User: How can a nanobody grip a site where exposed leucines lie among acidic and basic side chains? The target is a bacterial Mov34/MPN/PAD-1 family protein.

Target: MTEHSTAPSVSITDSALAAIASESRRSADGLETGGILLGTESPNGISVRHAGGPGPNARRAPRRFLRDLQHAQQLAAEAWTRDGSQWIGEWHTHPSGDLAPSDLDLDSYLRHLHDPDLRLDRFVAIIVGGVSDHDPIAATWLIERHQAQAMSLRREHE

Starting nanobody: DVQLVESGGGVVQPGGSLRLSCVASGYTGIFSAMGWYRQAPGKEREKVAHIYRYGLALYADSAKGRFTISRDESKNTVYLQMNSLRPEDTAAYYCRAFDNEGNVYYWGQGTLVTVSS

The predicted pose of the binder on its target:
Amino acid sequence: MTEHSTAPSVSITDSALAAIASESRRSADGLETGGILLGTESPNGISVRHAGGPGPNARRAPRRFLRDLQHAQQLAAEAWTRDGSQWIGEWHTHPSGDLAPSDLDLDSYLRHLHDPDLRLDRFVAIIVGGVSDHDPIAATWLIERHQAQAMSLRREHE
Amino acid sequence: DVQLVESGGGVVQPGGSLRLSCVASGYTGIFSAMGWYRQAPGKEREKVAHIYRYGLALYADSAKGRFTISRDESKNTVYLQMNSLRPEDTAAYYCRAFDNEGNVYYWGQGTLVTVSS
């Protein structure tokens, strides 16, 4: 049958969305914050089940965020044990309100996609420009080696 | 010092084609991204196309399907093939390169493209 369905969507649990919104409020200080996204990938779409925070050794700047790698690795191991979730992407804030990945962000995502040890085919990025009524104001992006596209973000009930 | 020098601009009729080139000198690595912006008189500078390390190319909506960006990493050179040119493409075209290590942008001085109706 011809491919004519809507583009695959990214869904997110209420708890992951709440974690993102809660941490995003720290960007009121004008510095980026963020963390990793953990979940599952299937032919029908991508499910974000957990969102991590920055970790104690993260570096936050107005236009750059470097997460604490050891903290992220620990979160990924815990998510795998908890429900089989895998590392599928990252999120971070743009204090300016811009919802698109920067050139620095895209360079980072492409390095991950081209790292043979990570074996990633897709990388989810959620860029947050603010918080309204307890929800993040965000855009979701799917980055592949030859394509980057905006995606719908749908809330899923856990 | 890093310098970006554009070439290939000129005057063409609507429907014509031009190929822009931008050569970087004074840089010993490979830029994380290279690309093109343009600015028409009285308008803000806008992104046209960018190409990243590993070959991902992203285009503004106004350029999709008509323009093709490519790069030669061995020469720190980026190209913009512009086909099916329209009067609204008339602008100064600026090369930009991004060095992710310094989080620094470098700009060329521009090359003028005029599409006369």

Reply: It has to cover nonpolar surface while giving partners to any charges it buries. The structures and binding changes here are computed predictions, not measurements. Numbering is sequential along each chain, not an antibody scheme. Replacements are in the binder, and each variant is compared with the reference, the best design so far.

User: In CDR2, Leu56 rests against target Leu110, His146 and Gln147, while CDR3's Phe98 covers target Asp103 and Leu104. Should I prioritize L56S with F98W?

Reply: No, predicted binding falls sharply, and no reliable pose emerges. Serine may give up nonpolar contact, or tryptophan may crowd its neighbours.

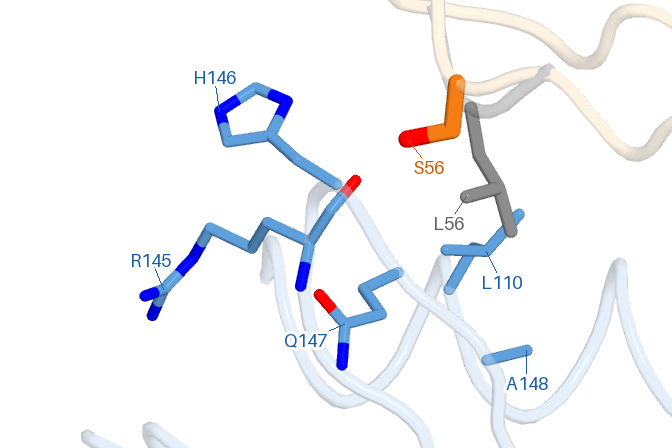
L56S (variant overlaid on the earlier pose) near target Leu110 and His146, with old side chains gray, new ones orange and target residues blue. These views use one predicted model apiece and draw its polar contacts as dashes; the discussion ignores those that don't recur across predictions.

User: CDR3's Asn100 hydrogen-bonds to target Asp107, and Glu101 has no steady partner. Would dropping N100Y with E101L mean missing a better binder?

Reply: No, predicted binding declines steeply. The placement becomes uncertain, perhaps because tyrosine is too bulky beside that aspartate.

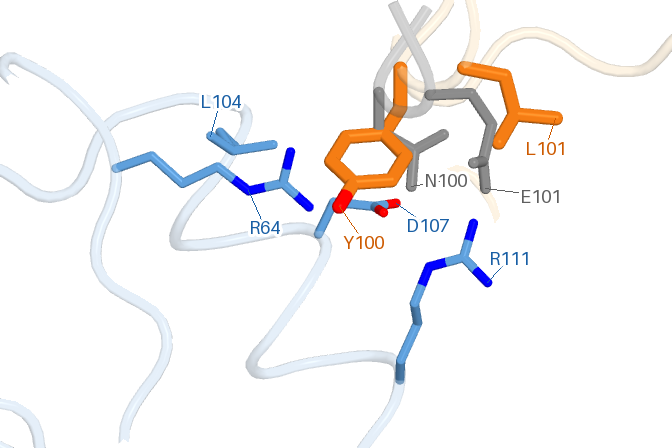
N100Y and E101L near target Asp107 and Arg111.

User: Is the binder improved by N100S with N103D? Besides Asn100's hydrogen bond, this affects CDR3's Asn103, which grazes target Leu104.

Reply: It appears so in the predictions, and this becomes the reference. Ser100 keeps the bond to target Asp107, while binder Asp103 has no steady contact. A smaller hydrogen-bond donor may fit more easily, though neither replacement is isolated.

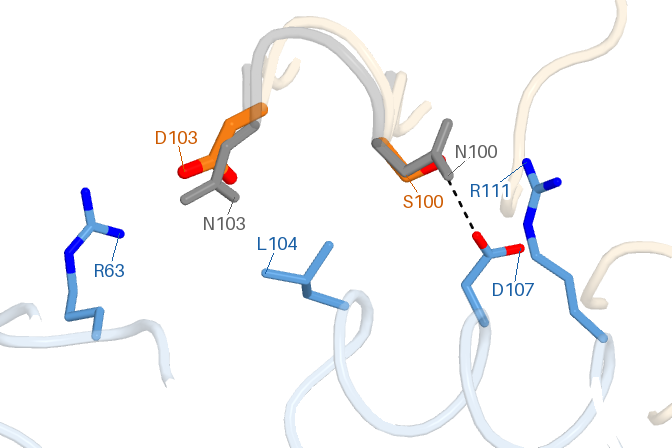
N100S and N103D near target Leu104 and Asp107.

User: CDR1's Ser32 lies against target Asp107. Is S32G with D103E, replacing that unpartnered binder aspartate, a downgrade?

Reply: No, a predicted upgrade, and both carry forward. Glu103 forms a salt bridge with target Arg64 and lies against target Leu104, plausibly thanks to its longer reach. Gly32 only brushes target Asp107, while binder Arg53 and Ser100 gain packing on target Arg111 and Asp107, respectively.

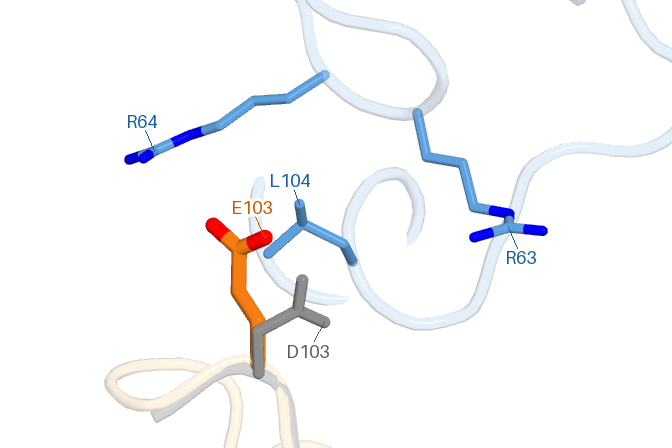
D103E near target Arg64 and Leu104.

User: CDR2's Arg53 now pairs with target Asp107, despite lying beside target Arg111. Leu58 skims target Leu106 and Ala148. Should I prioritize R53I with L58K?

Reply: No, predicted binding drops heavily, with no dependable pose. Isoleucine cannot keep the salt bridge, which may outweigh any relief from charge repulsion.

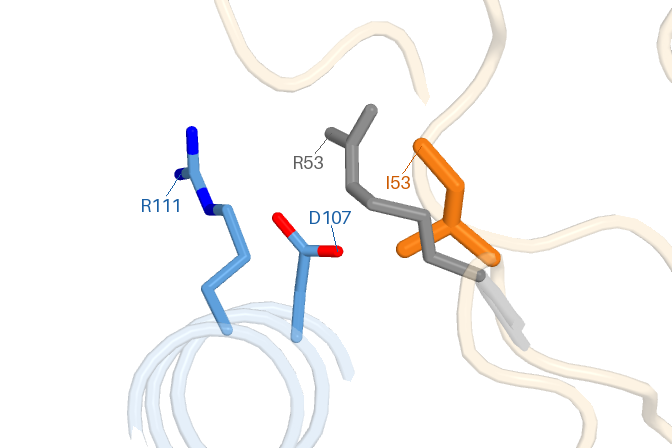
R53I, overlaid on the earlier pose, near target Asp107 and Arg111.

User: CDR2's Tyr52 hydrogen-bonds to target Asp103 and covers target Leu106 and Leu110. I'm tempted to skip Y52R, R53Y and L58I together. Would I miss anything?

Reply: No, binding is predicted to be far weaker, and the pose is unresolved. Swapping tyrosine and arginine probably mismatches both with their partners.

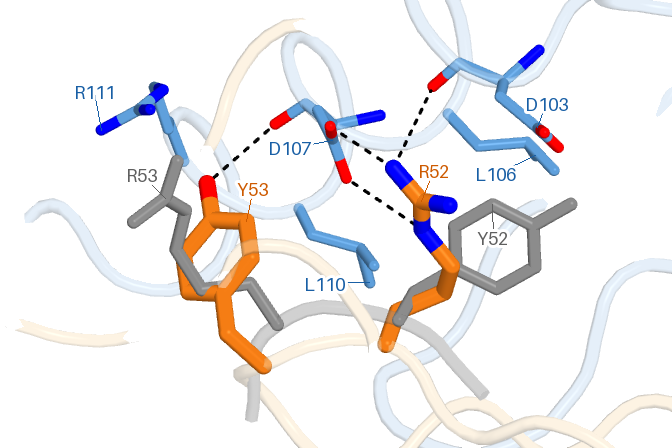
Y52R and R53Y near target Asp103, Asp107 and Leu110.

User: Does Y52D with S100F help, replacing the hydrogen-bond partners of target Asp103 and Asp107?

Reply: It appears not; modelled binding worsens greatly, with no convincing pose. Aspartate would likely face a like charge, and phenylalanine offers no hydroxyl.

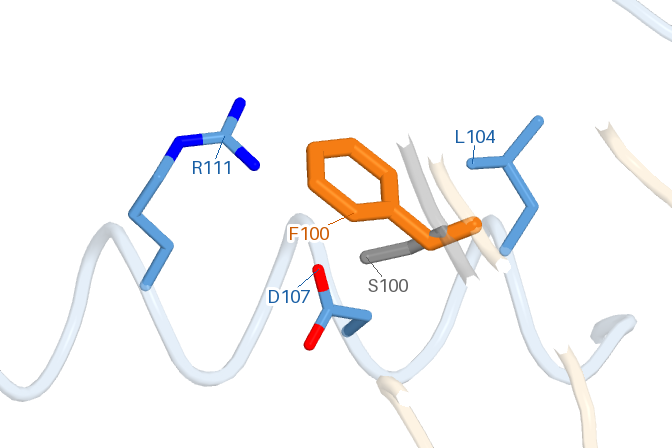
S100F near target Leu104 and Asp107.

User: Binder Glu101 now forms a salt bridge with target Arg111. Is E101L a downgrade when combined with Y52F and F98Q, both at residues touching target Asp103?

Reply: Yes, a large predicted downgrade, without a trustworthy pose. A hydroxyl, a nonpolar ring and a charge disappear together, so any could be responsible.

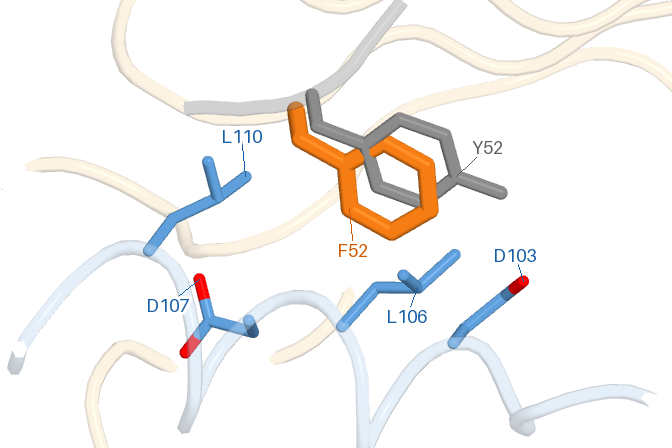
Y52F near target Asp103, Leu106 and Leu110.

User: CDR2's Tyr54 spans target Leu110, Arg111 and His114. Should I prioritize Y54V with S100T, which alters the partner of target Asp107?

Reply: No, expected binding falls sharply. Thr100 keeps the hydrogen bond, but Val54 misses target Arg111, and binder Glu103 leaves target Leu104. Valine may be too short, or threonine's methyl may displace the loop.

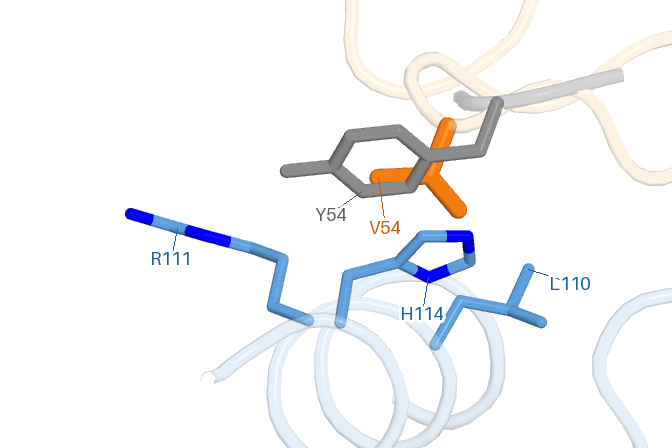
Y54V near target Leu110, Arg111 and His114.

User: Would leaving out R53W with L56F cost me a better binder? They replace the salt bridge to target Asp107 and the leucine beside target His146.

Reply: No, predicted binding is much poorer, and no clear pose forms. Losing arginine's charge is a plausible cause, but this pair cannot settle phenylalanine's effect.

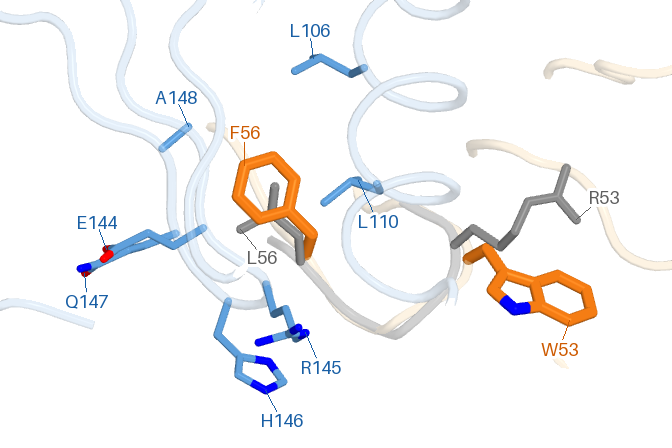
L56F and R53W, with target Leu110, His146 and Gln147.

User: CDR2's His50 grazes target Asp103, and Glu101 and Glu103 pair with target Arg111 and Arg64. Is the binder improved by H50R, E101Y and E103L?

Reply: It appears not; predicted binding worsens. Arg50 finds no steady partner, and Tyr101 only brushes target Arg111. Leu103 still lies against target Arg64 and Leu104, but packing apparently cannot replace two salt bridges.

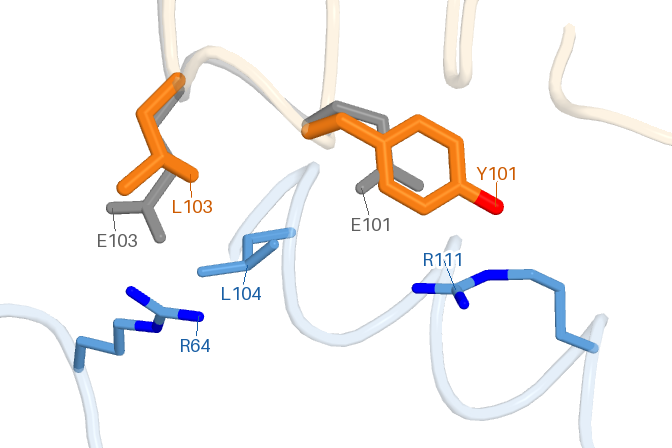
E103L and E101Y near target Arg64, Leu104 and Arg111.

User: CDR1's Ala33 has no steady contact, Leu56 meets target Leu110, His146 and Gln147, and Phe98 covers target Asp103 and Leu104. Is A33L with L56F and F98L a downgrade?

Reply: No, a predicted upgrade and the new reference. Leu33 reaches target Asp103, Phe56 adds target Arg145 and Ala148, and Leu98 keeps both partners. Broader packing may outweigh the loss of binder Arg96's salt bridge to target Asp103. Since L56F features here too, R53W looks the likelier cause of the earlier drop.

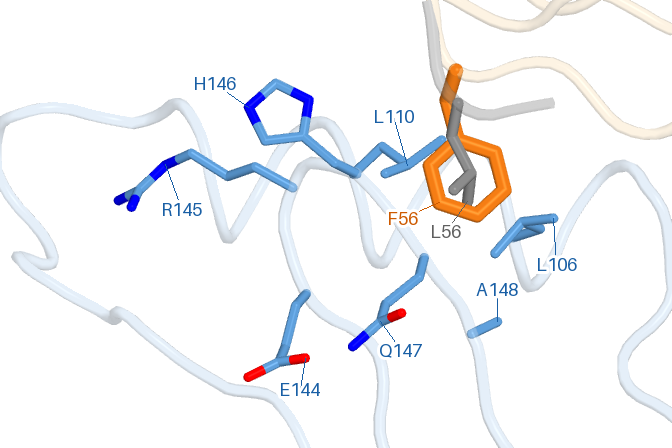
L56F near target Leu110 and Arg145 through Ala148.

User: In CDR3, Gly102 has no steady contact, Glu103 pairs with target Arg64, and Tyr105 hydrogen-bonds to target Asp103. Should I prioritize G102R, E103D and Y105N together?

Reply: There is no particular reason to; predicted binding is about the same, so the reference stays. Arg102 and Asn105 make no steady contact, but binder Asp103 pairs with target Arg63, Arg96 regains its salt bridge, and the loop backbone hydrogen-bonds to target Arg64. Gains and losses seem to cancel.

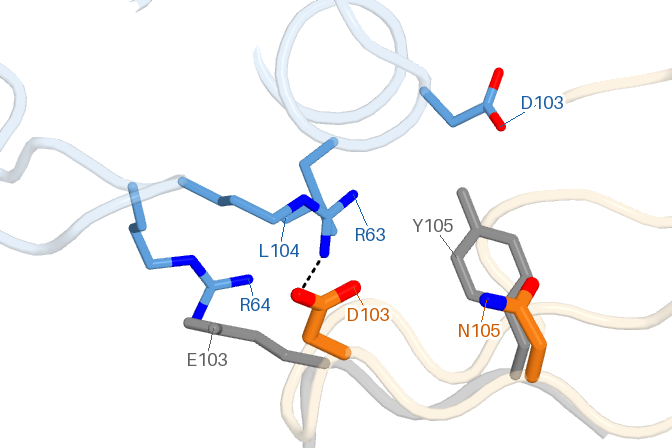
E103D and Y105N near target Arg63, Arg64 and Asp103.

User: Tyr52 and Ser100 still bond to target Asp103 and Asp107. Would I regret dropping Y52H with S100Y?

Reply: No, computed binding declines steeply, leaving the pose in doubt. Histidine may fall short of tyrosine's reach, and position 100 again gains bulk.

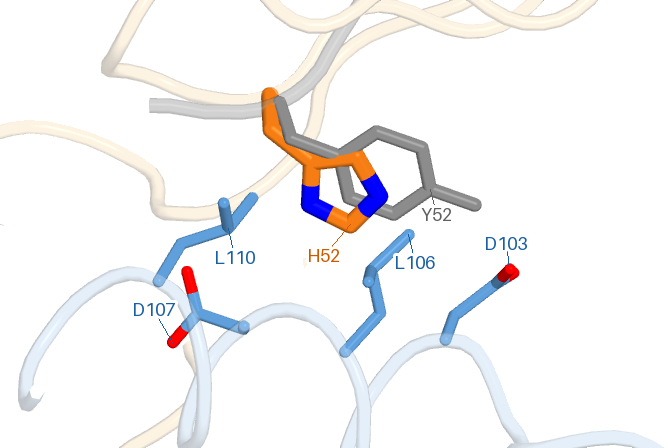
Y52H near target Asp103, Leu106 and Leu110.

User: Does S100Y with E103Y improve on the present links to target Asp107 and Arg64?

Reply: It appears not; predicted binding is far worse. Both rings touch target Leu104, but the hydrogen bond and salt bridge vanish, as does binder Glu101's pairing with target Arg111. The rings seem to buy packing at the expense of polar partners.

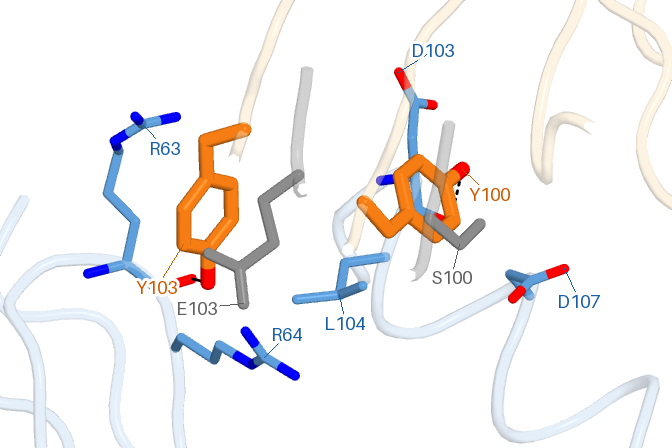
E103Y and S100Y near target Arg64, Leu104 and Asp107.

User: Gly32 sits lightly against target Asp107, and Glu103 pairs with target Arg64. Should G32R with E103Y be considered a downgrade?

Reply: Yes, a large one in the model, with no credible pose. Arginine may lack room, and tyrosine cannot supply the negative charge.

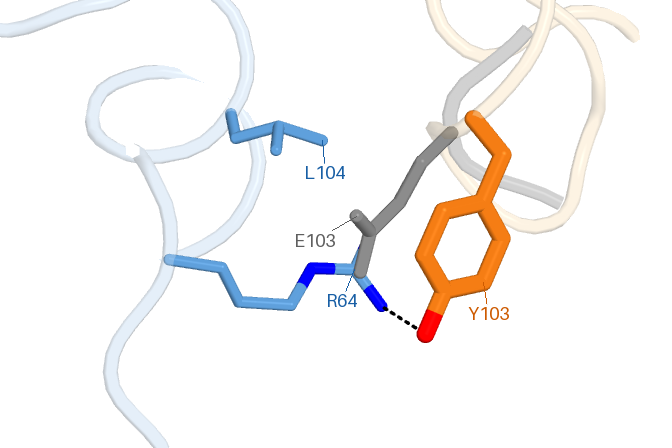
E103Y near target Arg64 and Leu104.

User: Which design comes out best, and what does this target want?

Reply: The best carries S32G, A33L, L56F, F98L, N100S and N103E. It has a confidently modelled interface and is predicted to bind far better than the start.

Final nanobody: DVQLVESGGGVVQPGGSLRLSCVASGYTGIFGLMGWYRQAPGKEREKVAHIYRYGFALYADSAKGRFTISRDESKNTVYLQMNSLRPEDTAAYYCRALDSEGEVYYWGQGTLVTVSS

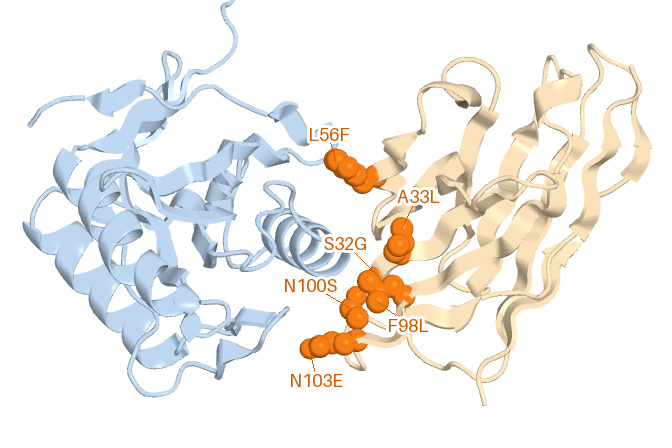
The final complex, with the target pale blue, the binder pale orange and changed side chains as orange spheres.

The predictions favor aromatic residues at binder positions 52, 54 and 56 around target Leu110, with Tyr52 also bonding to target Asp103. Leucines at 33 and 98 add packing on that aspartate. Target Asp107 is best served by binder Arg53 and a small donor such as Ser100, while acids at 101 and 103 meet the target's arginines. Binder Tyr105 seems replaceable when other contacts compensate.

They disfavor replacing Tyr52 or Arg53, shrinking 54 or 56, adding bulk at 32 or 100, and trading the CDR3 acids for uncharged side chains. Every variant combines replacements, so these individual preferences remain inferences.